# Mutating an antibody Fv against a Geminicoccus response regulator

Our target was a response regulator from Geminicoccus: MAIERRSAPLRGRRILVAEDDFFAADDIVQALERAGAEVVGPASDLRQANQIARSGAIDGAILDVNLMGQLSFPVADTLAEHGVPFLFATGYDPAVLPYTYRDVPCFTKPVPAHAIVAAMAAARPLQAAH

We began with this Fv, its heavy chain (HC) and light chain (LC) each numbered sequentially: VH: EVQLVESGGGLVKPGGSLKLSCTASGFTFSSHFMSWVRQTPEKRLEWVAFIYPDGSKTYYPDTVKGRFTISRDNAENTLYLQMSSLKSEDTAIYYCARHELVFMDYWGLGTTLTVSS VL: DIQMTQSPSSLSASLGGRVTITCKASQDIYGALAWYQHKPGKGPRLLIHYASTLQPGIPSRFSGSGSGRDYSFSISNLEPEDVATYYCLQPLNPMSFGAGTKLELK

Modelled complex:
């Protein structure tokens, strides 16, 4: 029985990757590109990630909760305000998340690349539809 | 301008029930997470309920779980807190609070609940 | 659950002076901390979020700092309108407040 695969589930998507671990970032970038996405970044610190999030030039994001010892929640706030879907990929316990972000997908590293791609493809903006 | 107006407070005997209302104006109510927070007679602030913009999820601290229910009517721009099995410890000023995402950025003036025998 | 230990419980200071209030969390809260001002008959007013970021319209004489478990809030150049009770809040699961600090003028 042949298994039919979607060839590019993230085609046309511009995805920010905010991750300060070089190898984890590289793995995520490769998975997203294989799925047809254009990757923006990776951004390794909060300032760079926030600048990209404010630009309006992305339509998805994958955030590490901790970027170089700083919380990425301000970036998540910016993404939510702009209606950009996002998810977290981190080693932090999800119970640390504020209630606002409790239901955002949060993957404990190491994360299977196919799981991140599937979650990103299904992700919806936190705020109401436009 | 943002306004949150709580109502429905009063005097209730232990074991009783009461429903608080909060009417919102000056912003898109259906786009905001909302909370109820109370101030005890000892001047302590205690969070008591949290609700999603579409009403799909709610959270409570253990002290009120099972007795309090937060709900919303987005068509009427109104937030509710249904309280039952009231205890003297529930005596407080109850505030309706709007979240700007993570933090509560605007609060109403409050409505007072007194639970007394 | 995260406990917030706020000190002092009250303080008295002169106009034009400076005061500092502290909050200590029972565990790391990663800078997820807000400061509120509360006056009787009104709702609390958000002054600072994410430990150090002033809300729009809040005077720069209010400031906040800290990381990890230890956070500070200061008011410089005290004015009569600053008479209030001040609270810290951590918004993580579940949300909790410090016990409050009542500020009075001498």
């Amino acid at each position: 029985m042949a298994i039919e695969r979607r060839s590019a589930p993230l085609r046309g998507r511009r995805i920010l990757v905010a991750e300060d671990d070089f190898f984890a970032a590289d793995d995520i970038v490769q998975a997203l590109e294989r799925a047809g996405a254009e990757v923006v970044g990776p951004a390794s610190d909060l300032r760079q990630a926030n600048q990209i999030a404010r630009s309006g030039a992305i339509d998805g994001a994958i955030l590490d909760v901790n970027l170089m010892g700083q919380l990425s929640f301000p970036v998540a706030d910016t993404l939510a305000e702009h209606g950009v879907p996002f998810l977290f990929a981190t080693g932090y316990d999800p119970a640390v998340l504020p209630y606002t972000y409790r239901d955002v997908p949060c993957f404990t590293k190491p994360v299977p690349a196919h799981a991140i791609v599937a979650a990103m493809a299904a992700a919806r903006p936190l705020q109401a539809a436009h | 301008e943002v306004q949150l107006v709580e109502s429905g407070g009063g005097l209730v005997k232990p074991g009783g029930s009461l429903k608080l209302s909060c009417t919102a104006s000056g912003f898109t109510f259906s786009s905001h997470f909302m909370s109820w927070v109370r101030q005890t007679p000892e001047k302590r602030l205690e969070w008591v309920a949290f609700i999603y913009p579409d009403g799909s999820k709610t959270y409570y601290p253990d002290t009120v779980k099972g007795r309090f229910t937060i709900s919303r009517d987005n068509a009427e721009n109104t937030l509710y807190l249904q309280m039952s099995s009231l205890k003297s410890e529930d005596t407080a000023i109850y505030y309706c609070a709007r979240h700007e995402l993570v933090f509560m950025d605007y609060w109403g003036l409050g409505t007072t609940l007194t639970v007394s025998s | 659950d995260i406990q917030m230990t706020q000190s002092p419980s009250s303080l008295s200071a002169s106009l034009g002076g400076r005061v500092t209030i502290t909050c200590k969390a029972s565990q790391d809260i990663y800078g997820a901390l807000a400061w509120y001002q509360h006056k009787p008959g009104k709702g609390p007013r958000l002054l600072i979020h994410y430990a150090s970021t002033l809300q729009p319209g809040i005077p720069s004489r209010f400031s906040g700092s800290g990381s990890g478990r230890d956070y500070s809030f200061s008011i410089s150049n005290l004015e009569p309108e600053d008479v209030a009770t001040y609270y810290c809040l951590q918004p993580l699961n579940p949300m909790s407040f410090g016990a409050g600090t009542k500020l009075e003028l001498k």

Every structure and every rise or fall in binding was a computational prediction, unconfirmed by measurement.

## HC Y to H at position 59, HC L to G at position 101, LC Y to S at position 50

With these three mutations, computed binding went far down, and the complex could not be modelled reliably. Consider what was removed. HC Y59 had rested against target Y99 and R102, HC L101 against target D77, A80, E81 and T100, and LC Y50 against target F73, P74 and D77. Shrinking all three probably cost too much packing, though we could not apportion the blame.

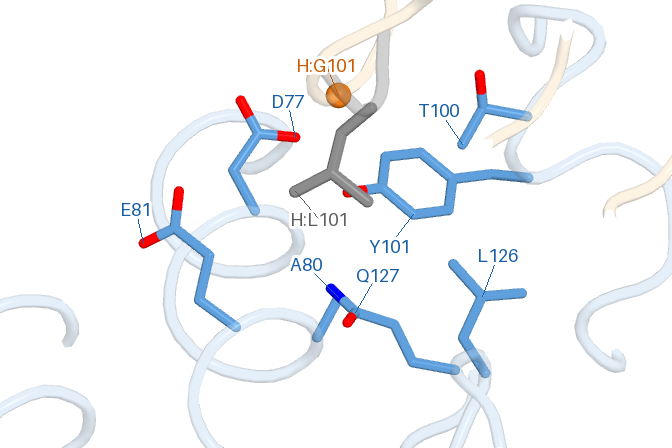
HC L to G at position 101, laid onto the earlier pose near target D77, A80 and E81, with the old side chain gray, the new residue orange and the target blue. These views use one predicted model apiece and draw its polar contacts as dashes; the description keeps to bonds found in a majority of the models.

## HC F to N at position 50, HC L to D at position 101, LC P to V at position 91

The predicted effect of this trio was strongly negative, and no dependable pose emerged. HC F50 had lain against target Y99, while LC P91 only grazed target P98. Aspartate at HC 101 would have brought negative charge beside target D77 and E81, so repulsion was plausible, but so was a penalty for losing the ring.

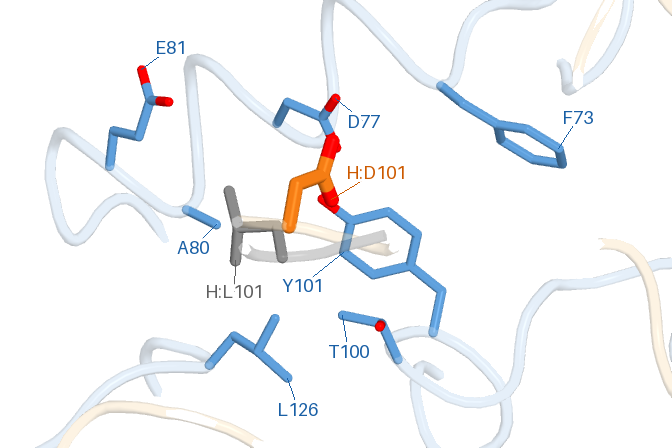
HC L to D at position 101, overlaid on the earlier pose beside target D77, A80 and E81.

## HC K to R at position 57

Exchanging this lysine for arginine left computed binding about level. Both side chains touched target D103 and formed a salt bridge with it, so either positive group apparently served. The starting design remained our baseline.

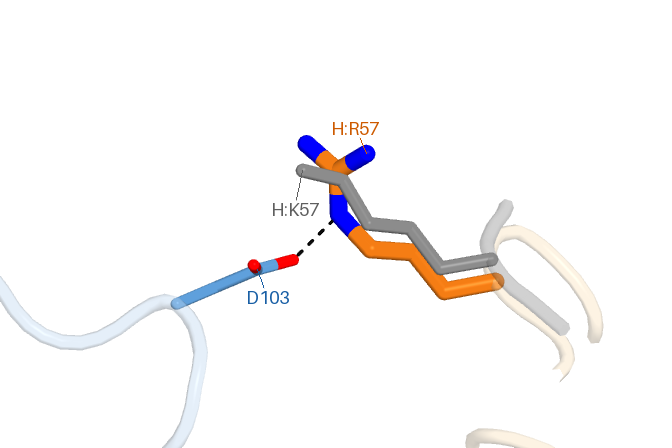
HC K to R at position 57, with target D103.

## HC F to T at position 33

Threonine in place of this phenylalanine sent computed binding sharply down. HC F33 had packed against target T100 and L126, and without it the Fv could not be placed with confidence. A short, polar side chain probably could not cover the same surface.

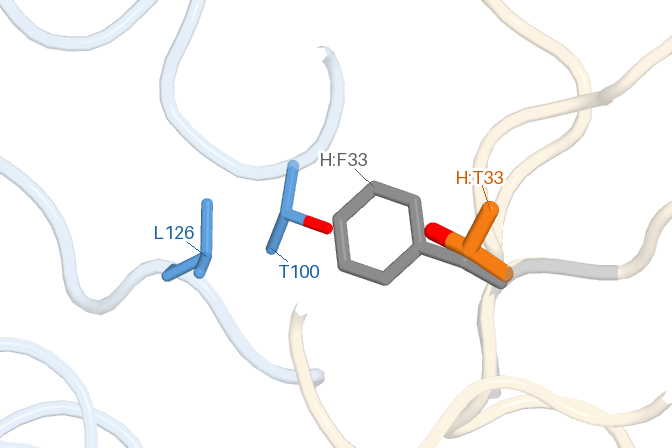
HC F to T at position 33, set on the earlier pose with target T100 and L126.

## HC F to L at position 33, LC I to L at position 29, LC M to S at position 95

Together, these mutations had a large negative predicted effect and gave no trustworthy pose. LC I29 and LC M95 had merely brushed target L71 and Y99, respectively. Leucine may have been a poor substitute for the flat HC F33 ring, or the LC changes may have unsettled their loops.

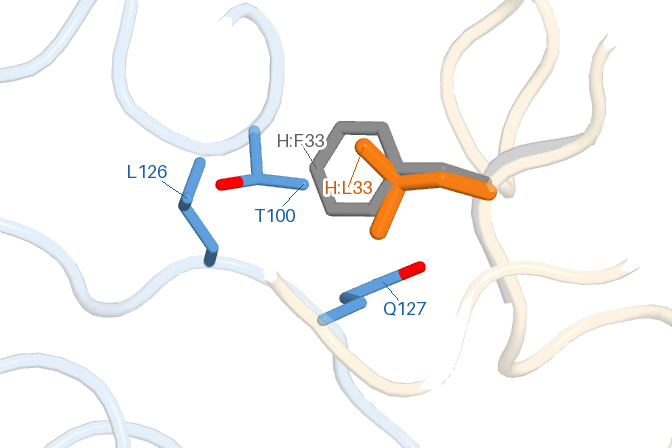
HC F to L at position 33, near target T100, L126 and Q127.

## LC Y to W at position 50

Computed binding went down steeply when this tyrosine became tryptophan. LC Y50 had lain against target F73, P74 and D77 and hydrogen-bonded to that aspartate. We had no reliable new structure, but tryptophan is bulkier and lacks the hydroxyl, which suggested that the site needed more than just an aromatic ring.

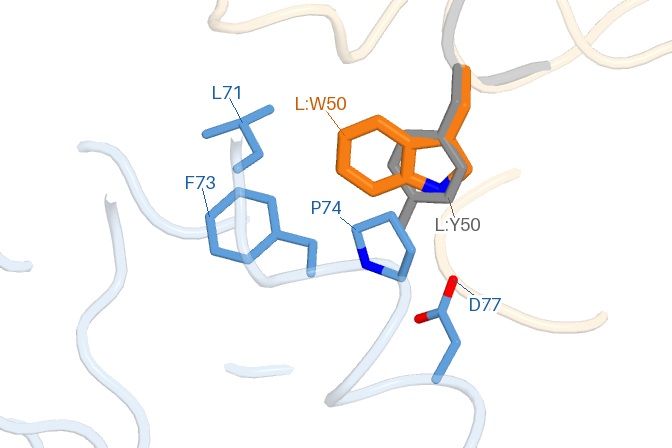
LC Y to W at position 50, superimposed on the earlier pose by target F73, P74 and D77.

## HC F to V at position 50, LC A to I at position 32, LC L to Q at position 92

Here the predicted effect was heavily negative, with the pose left uncertain. The design removed the HC ring beside target Y99, added bulk where LC A32 just reached target L71, and put a polar amide where LC L92 had met target V96. Any of these could have spoiled the hydrophobic fit.

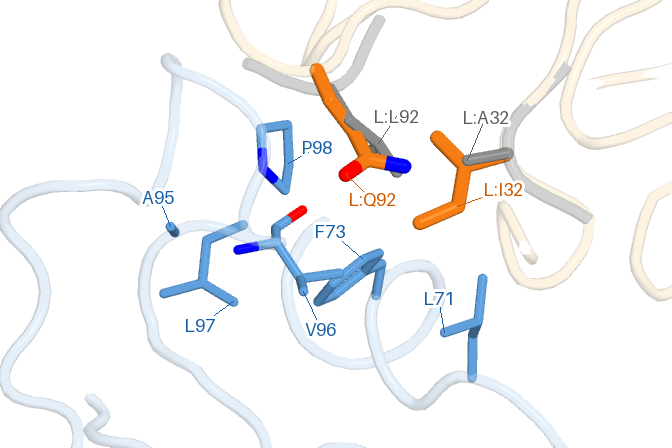
LC L to Q at position 92 and A to I at position 32, on the earlier pose near target L71, F73 and V96.

## HC V to D at position 102

Turning this valine into aspartate drove computed binding far down, and no convincing complex was found. HC V102 had nestled against target P98 and Y101. Burying a carboxylate against those rings would mean stripping away its water, a likely reason for the loss.

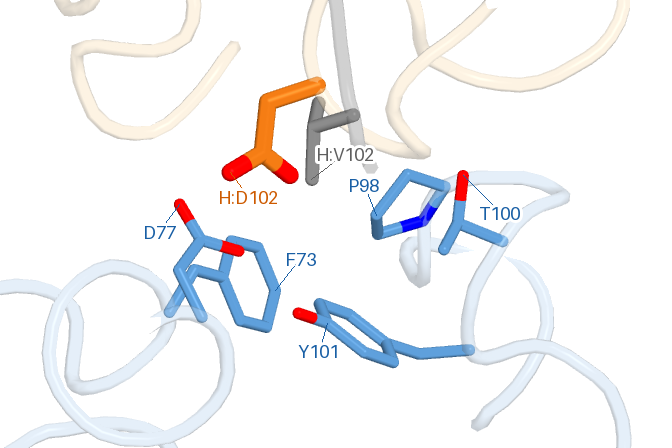
HC V to D at position 102, placed on the earlier pose beside target P98 and Y101.

## HC E to R at position 100, HC L to I at position 101, LC N to T at position 93

The predicted effect of this combination was positive, and it became the baseline. Notice the charges: HC E100 had sat close to target E81, acid against acid, whereas HC R100 formed a salt bridge with it.

HC I101 kept the packing on target D77, A80 and E81, and traded contact with target T100, including a backbone hydrogen bond, for target Y101. LC T93 still touched target Y99 but hydrogen-bonded to the target L97 backbone instead. HC F50 also gained contact with target T100. Replacing repulsion with attraction was the most natural explanation, although no design tested it alone.

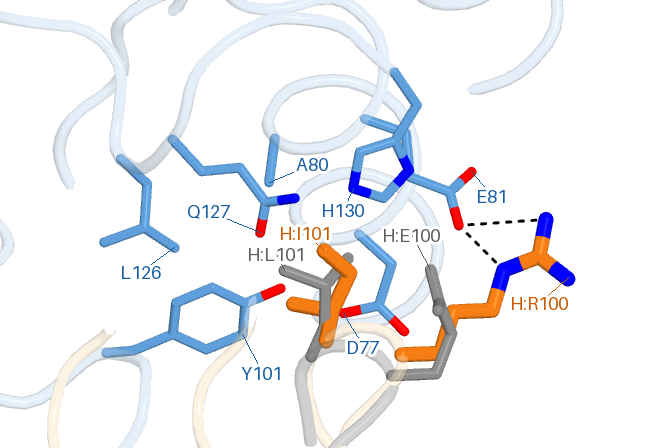
HC L to I at position 101 and E to R at position 100, with target D77, A80, E81 and Y101.

## HC F to S at position 33, LC P to A at position 91, LC L to W at position 92

Against the new baseline, these mutations brought computed binding down. LC W92 spread over target L71, F73, Y92, V96 and L97, LC A91 skimmed target P98 as proline had, and backbone hydrogen bonds appeared elsewhere. But HC S33 made no lasting contact, and HC F50 lost target T100. Those losses may have outweighed the gains.

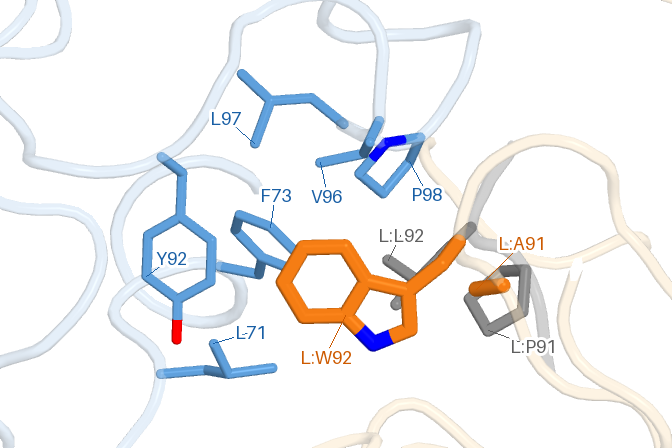
LC L to W at position 92 and P to A at position 91, near target F73, V96 and P98.

## HC V to R at position 102

Arginine in place of this valine had a strongly negative predicted effect, leaving no credible pose. Both charges had now failed where HC V102 met target P98 and Y101, which pointed to a need for a compact, nonpolar side chain.

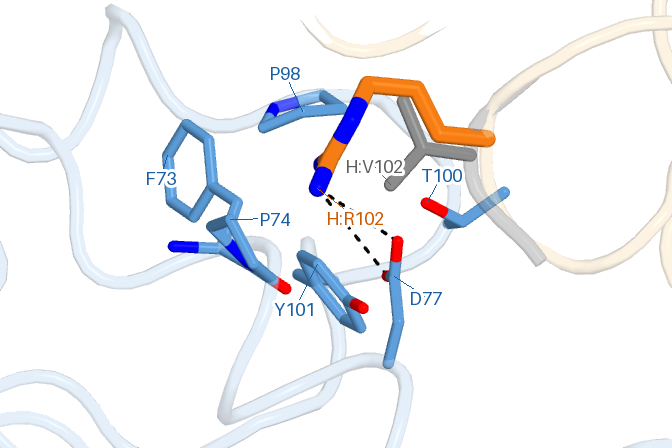
HC V to R at position 102, with target D77, P98 and Y101.

## LC T to A at position 93

Computed binding went up when this threonine was trimmed to alanine, and the mutation joined the baseline. Packing on target Y99 persisted, while the hydrogen bond to the target L97 backbone now came from the backbone of LC A93. Perhaps the smaller side chain let the two main chains settle together.

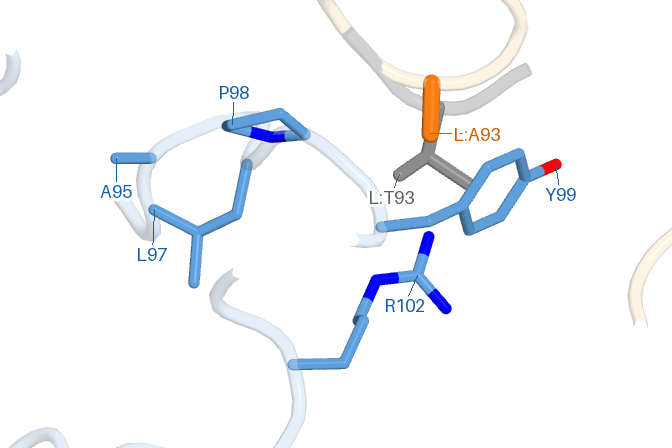
LC T to A at position 93, beside target L97, P98 and Y99.

## LC Y to M at position 30

The predicted effect of methionine here was roughly neutral, so the baseline kept its tyrosine. LC M30 retained contact with target L71, added a main-chain hydrogen bond to it, and reached target N66 and Y92. Meanwhile, LC A93 lost its bond to target L97, and the changes may have cancelled.

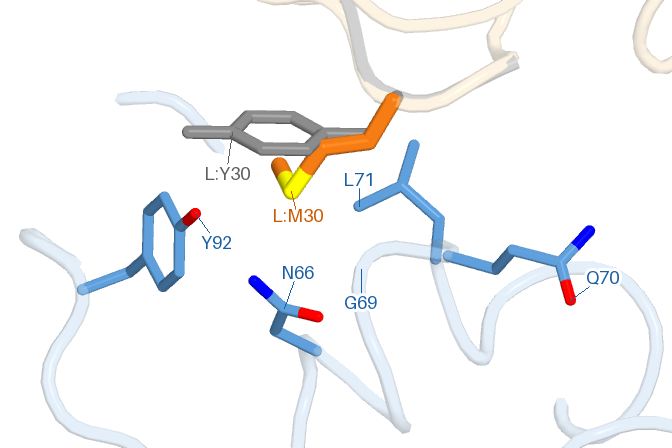
LC Y to M at position 30, with target N66, L71 and Y92.

## HC I to M at position 101

With methionine replacing this isoleucine, computed binding went down. HC M101 gained target A128 and a backbone hydrogen bond to target T100, but let go of target E81. Elsewhere, HC F33 lost target L126, HC F50 lost target T100, and LC A93 lost its bond to target L97. The stiffer, branched isoleucine may have seated the whole interface better.

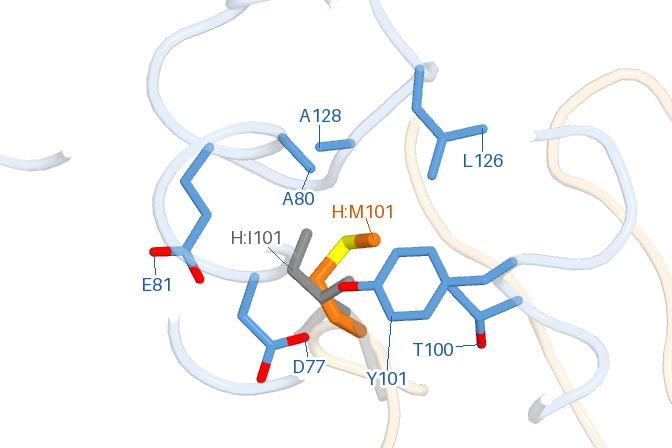
HC I to M at position 101, among target D77, A80, E81 and A128.

## HC Y to G at position 52, HC Y to F at position 59, LC L to Y at position 92

This set had a negative predicted effect. HC Y52 had touched target D103 and hydrogen-bonded to the target Y99 backbone, whereas glycine held no stable contact. HC F59 stayed on target Y99, and LC Y92 extended beyond target V96 to F73, L97 and P98, although LC A93 lost its backbone bond. Removing HC Y52 was a likely cause, but was never tested separately.

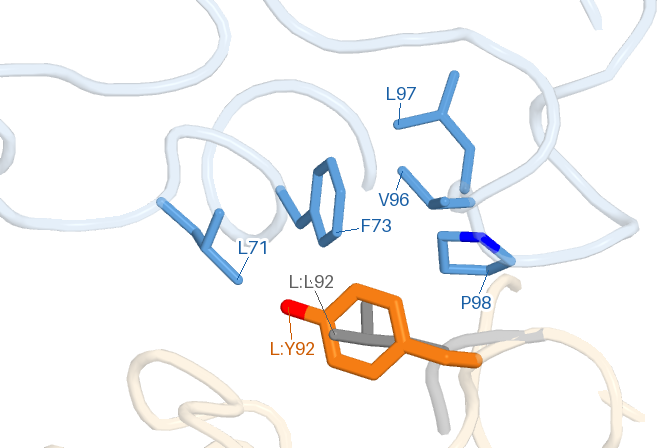
LC L to Y at position 92, near target F73, V96, L97 and P98.

## HC I to K at position 101

Lysine instead of isoleucine took computed binding down. You might have expected a salt bridge with target D77 or E81, but none appeared. HC K101 left target Y101 and hydrogen-bonded to the backbone of target A129 and H130, while HC F33 lost target L126 and LC A93 lost its backbone bond. Bonds to a possibly mobile chain end seemed poor compensation.

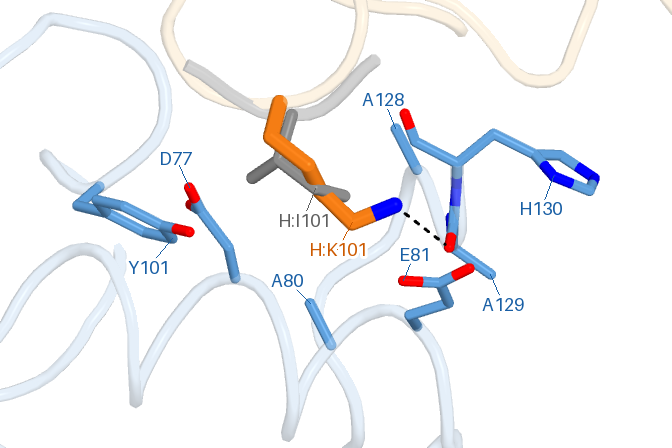
HC I to K at position 101, with target D77, E81, A129 and H130.

## HC F to K at position 50

For lysine in place of this phenylalanine, the predicted effect was large and negative. Packing against target Y99 and T100 gave way to a hydrogen bond with the latter. HC I101 gained a backbone bond to target T100, while LC A93 lost its own to target L97. Polar contacts apparently could not replace the ring.

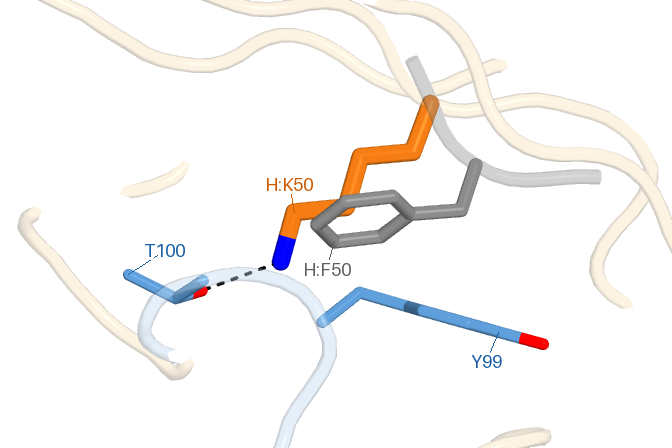
HC F to K at position 50, beside target Y99 and T100.

## The final design and what the target wanted

The best design carried HC E to R at position 100, HC L to I at position 101 and LC N to A at position 93: VH: EVQLVESGGGLVKPGGSLKLSCTASGFTFSSHFMSWVRQTPEKRLEWVAFIYPDGSKTYYPDTVKGRFTISRDNAENTLYLQMSSLKSEDTAIYYCARHRIVFMDYWGLGTTLTVSS VL: DIQMTQSPSSLSASLGGRVTITCKASQDIYGALAWYQHKPGKGPRLLIHYASTLQPGIPSRFSGSGSGRDYSFSISNLEPEDVATYYCLQPLAPMSFGAGTKLELK

Its computed binding went far up from the start, and its interface was modelled with moderate confidence.

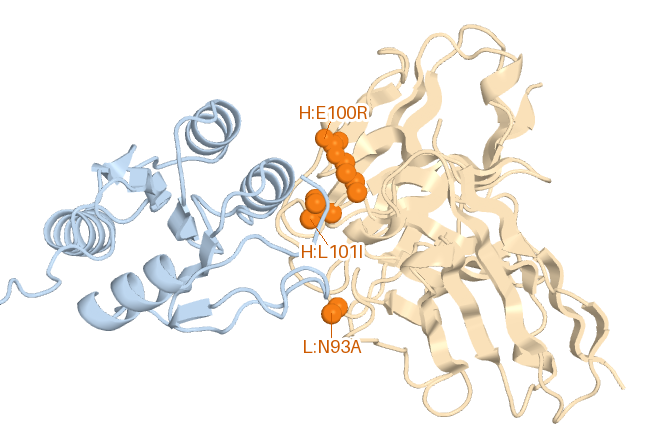
The whole final complex, with the target pale blue, the binder pale orange and the side chains changed from the start as orange spheres.

So what did the predictions favor? Along the target's acidic helix, they favored arginine at HC 100 facing target E81, a branched hydrophobe at HC 101, and tyrosine at LC 50 bonding to target D77.

Around the target loop from V96 to D103, they favored phenylalanines at HC 33 and HC 50, compact valine at HC 102, little alanine at LC 93 and, less certainly, tyrosine at HC 52. HC W47 and HC Y59 added rings around target Y99, and either lysine or arginine at HC 57 paired with target D103.

The predictions went against acids facing the helix, charges at HC 50, 101 or 102, smaller replacements for HC F33, and tryptophan at LC 50. Extra contacts at LC 30 or LC 92 brought no predicted gain in designs that gave up contacts elsewhere.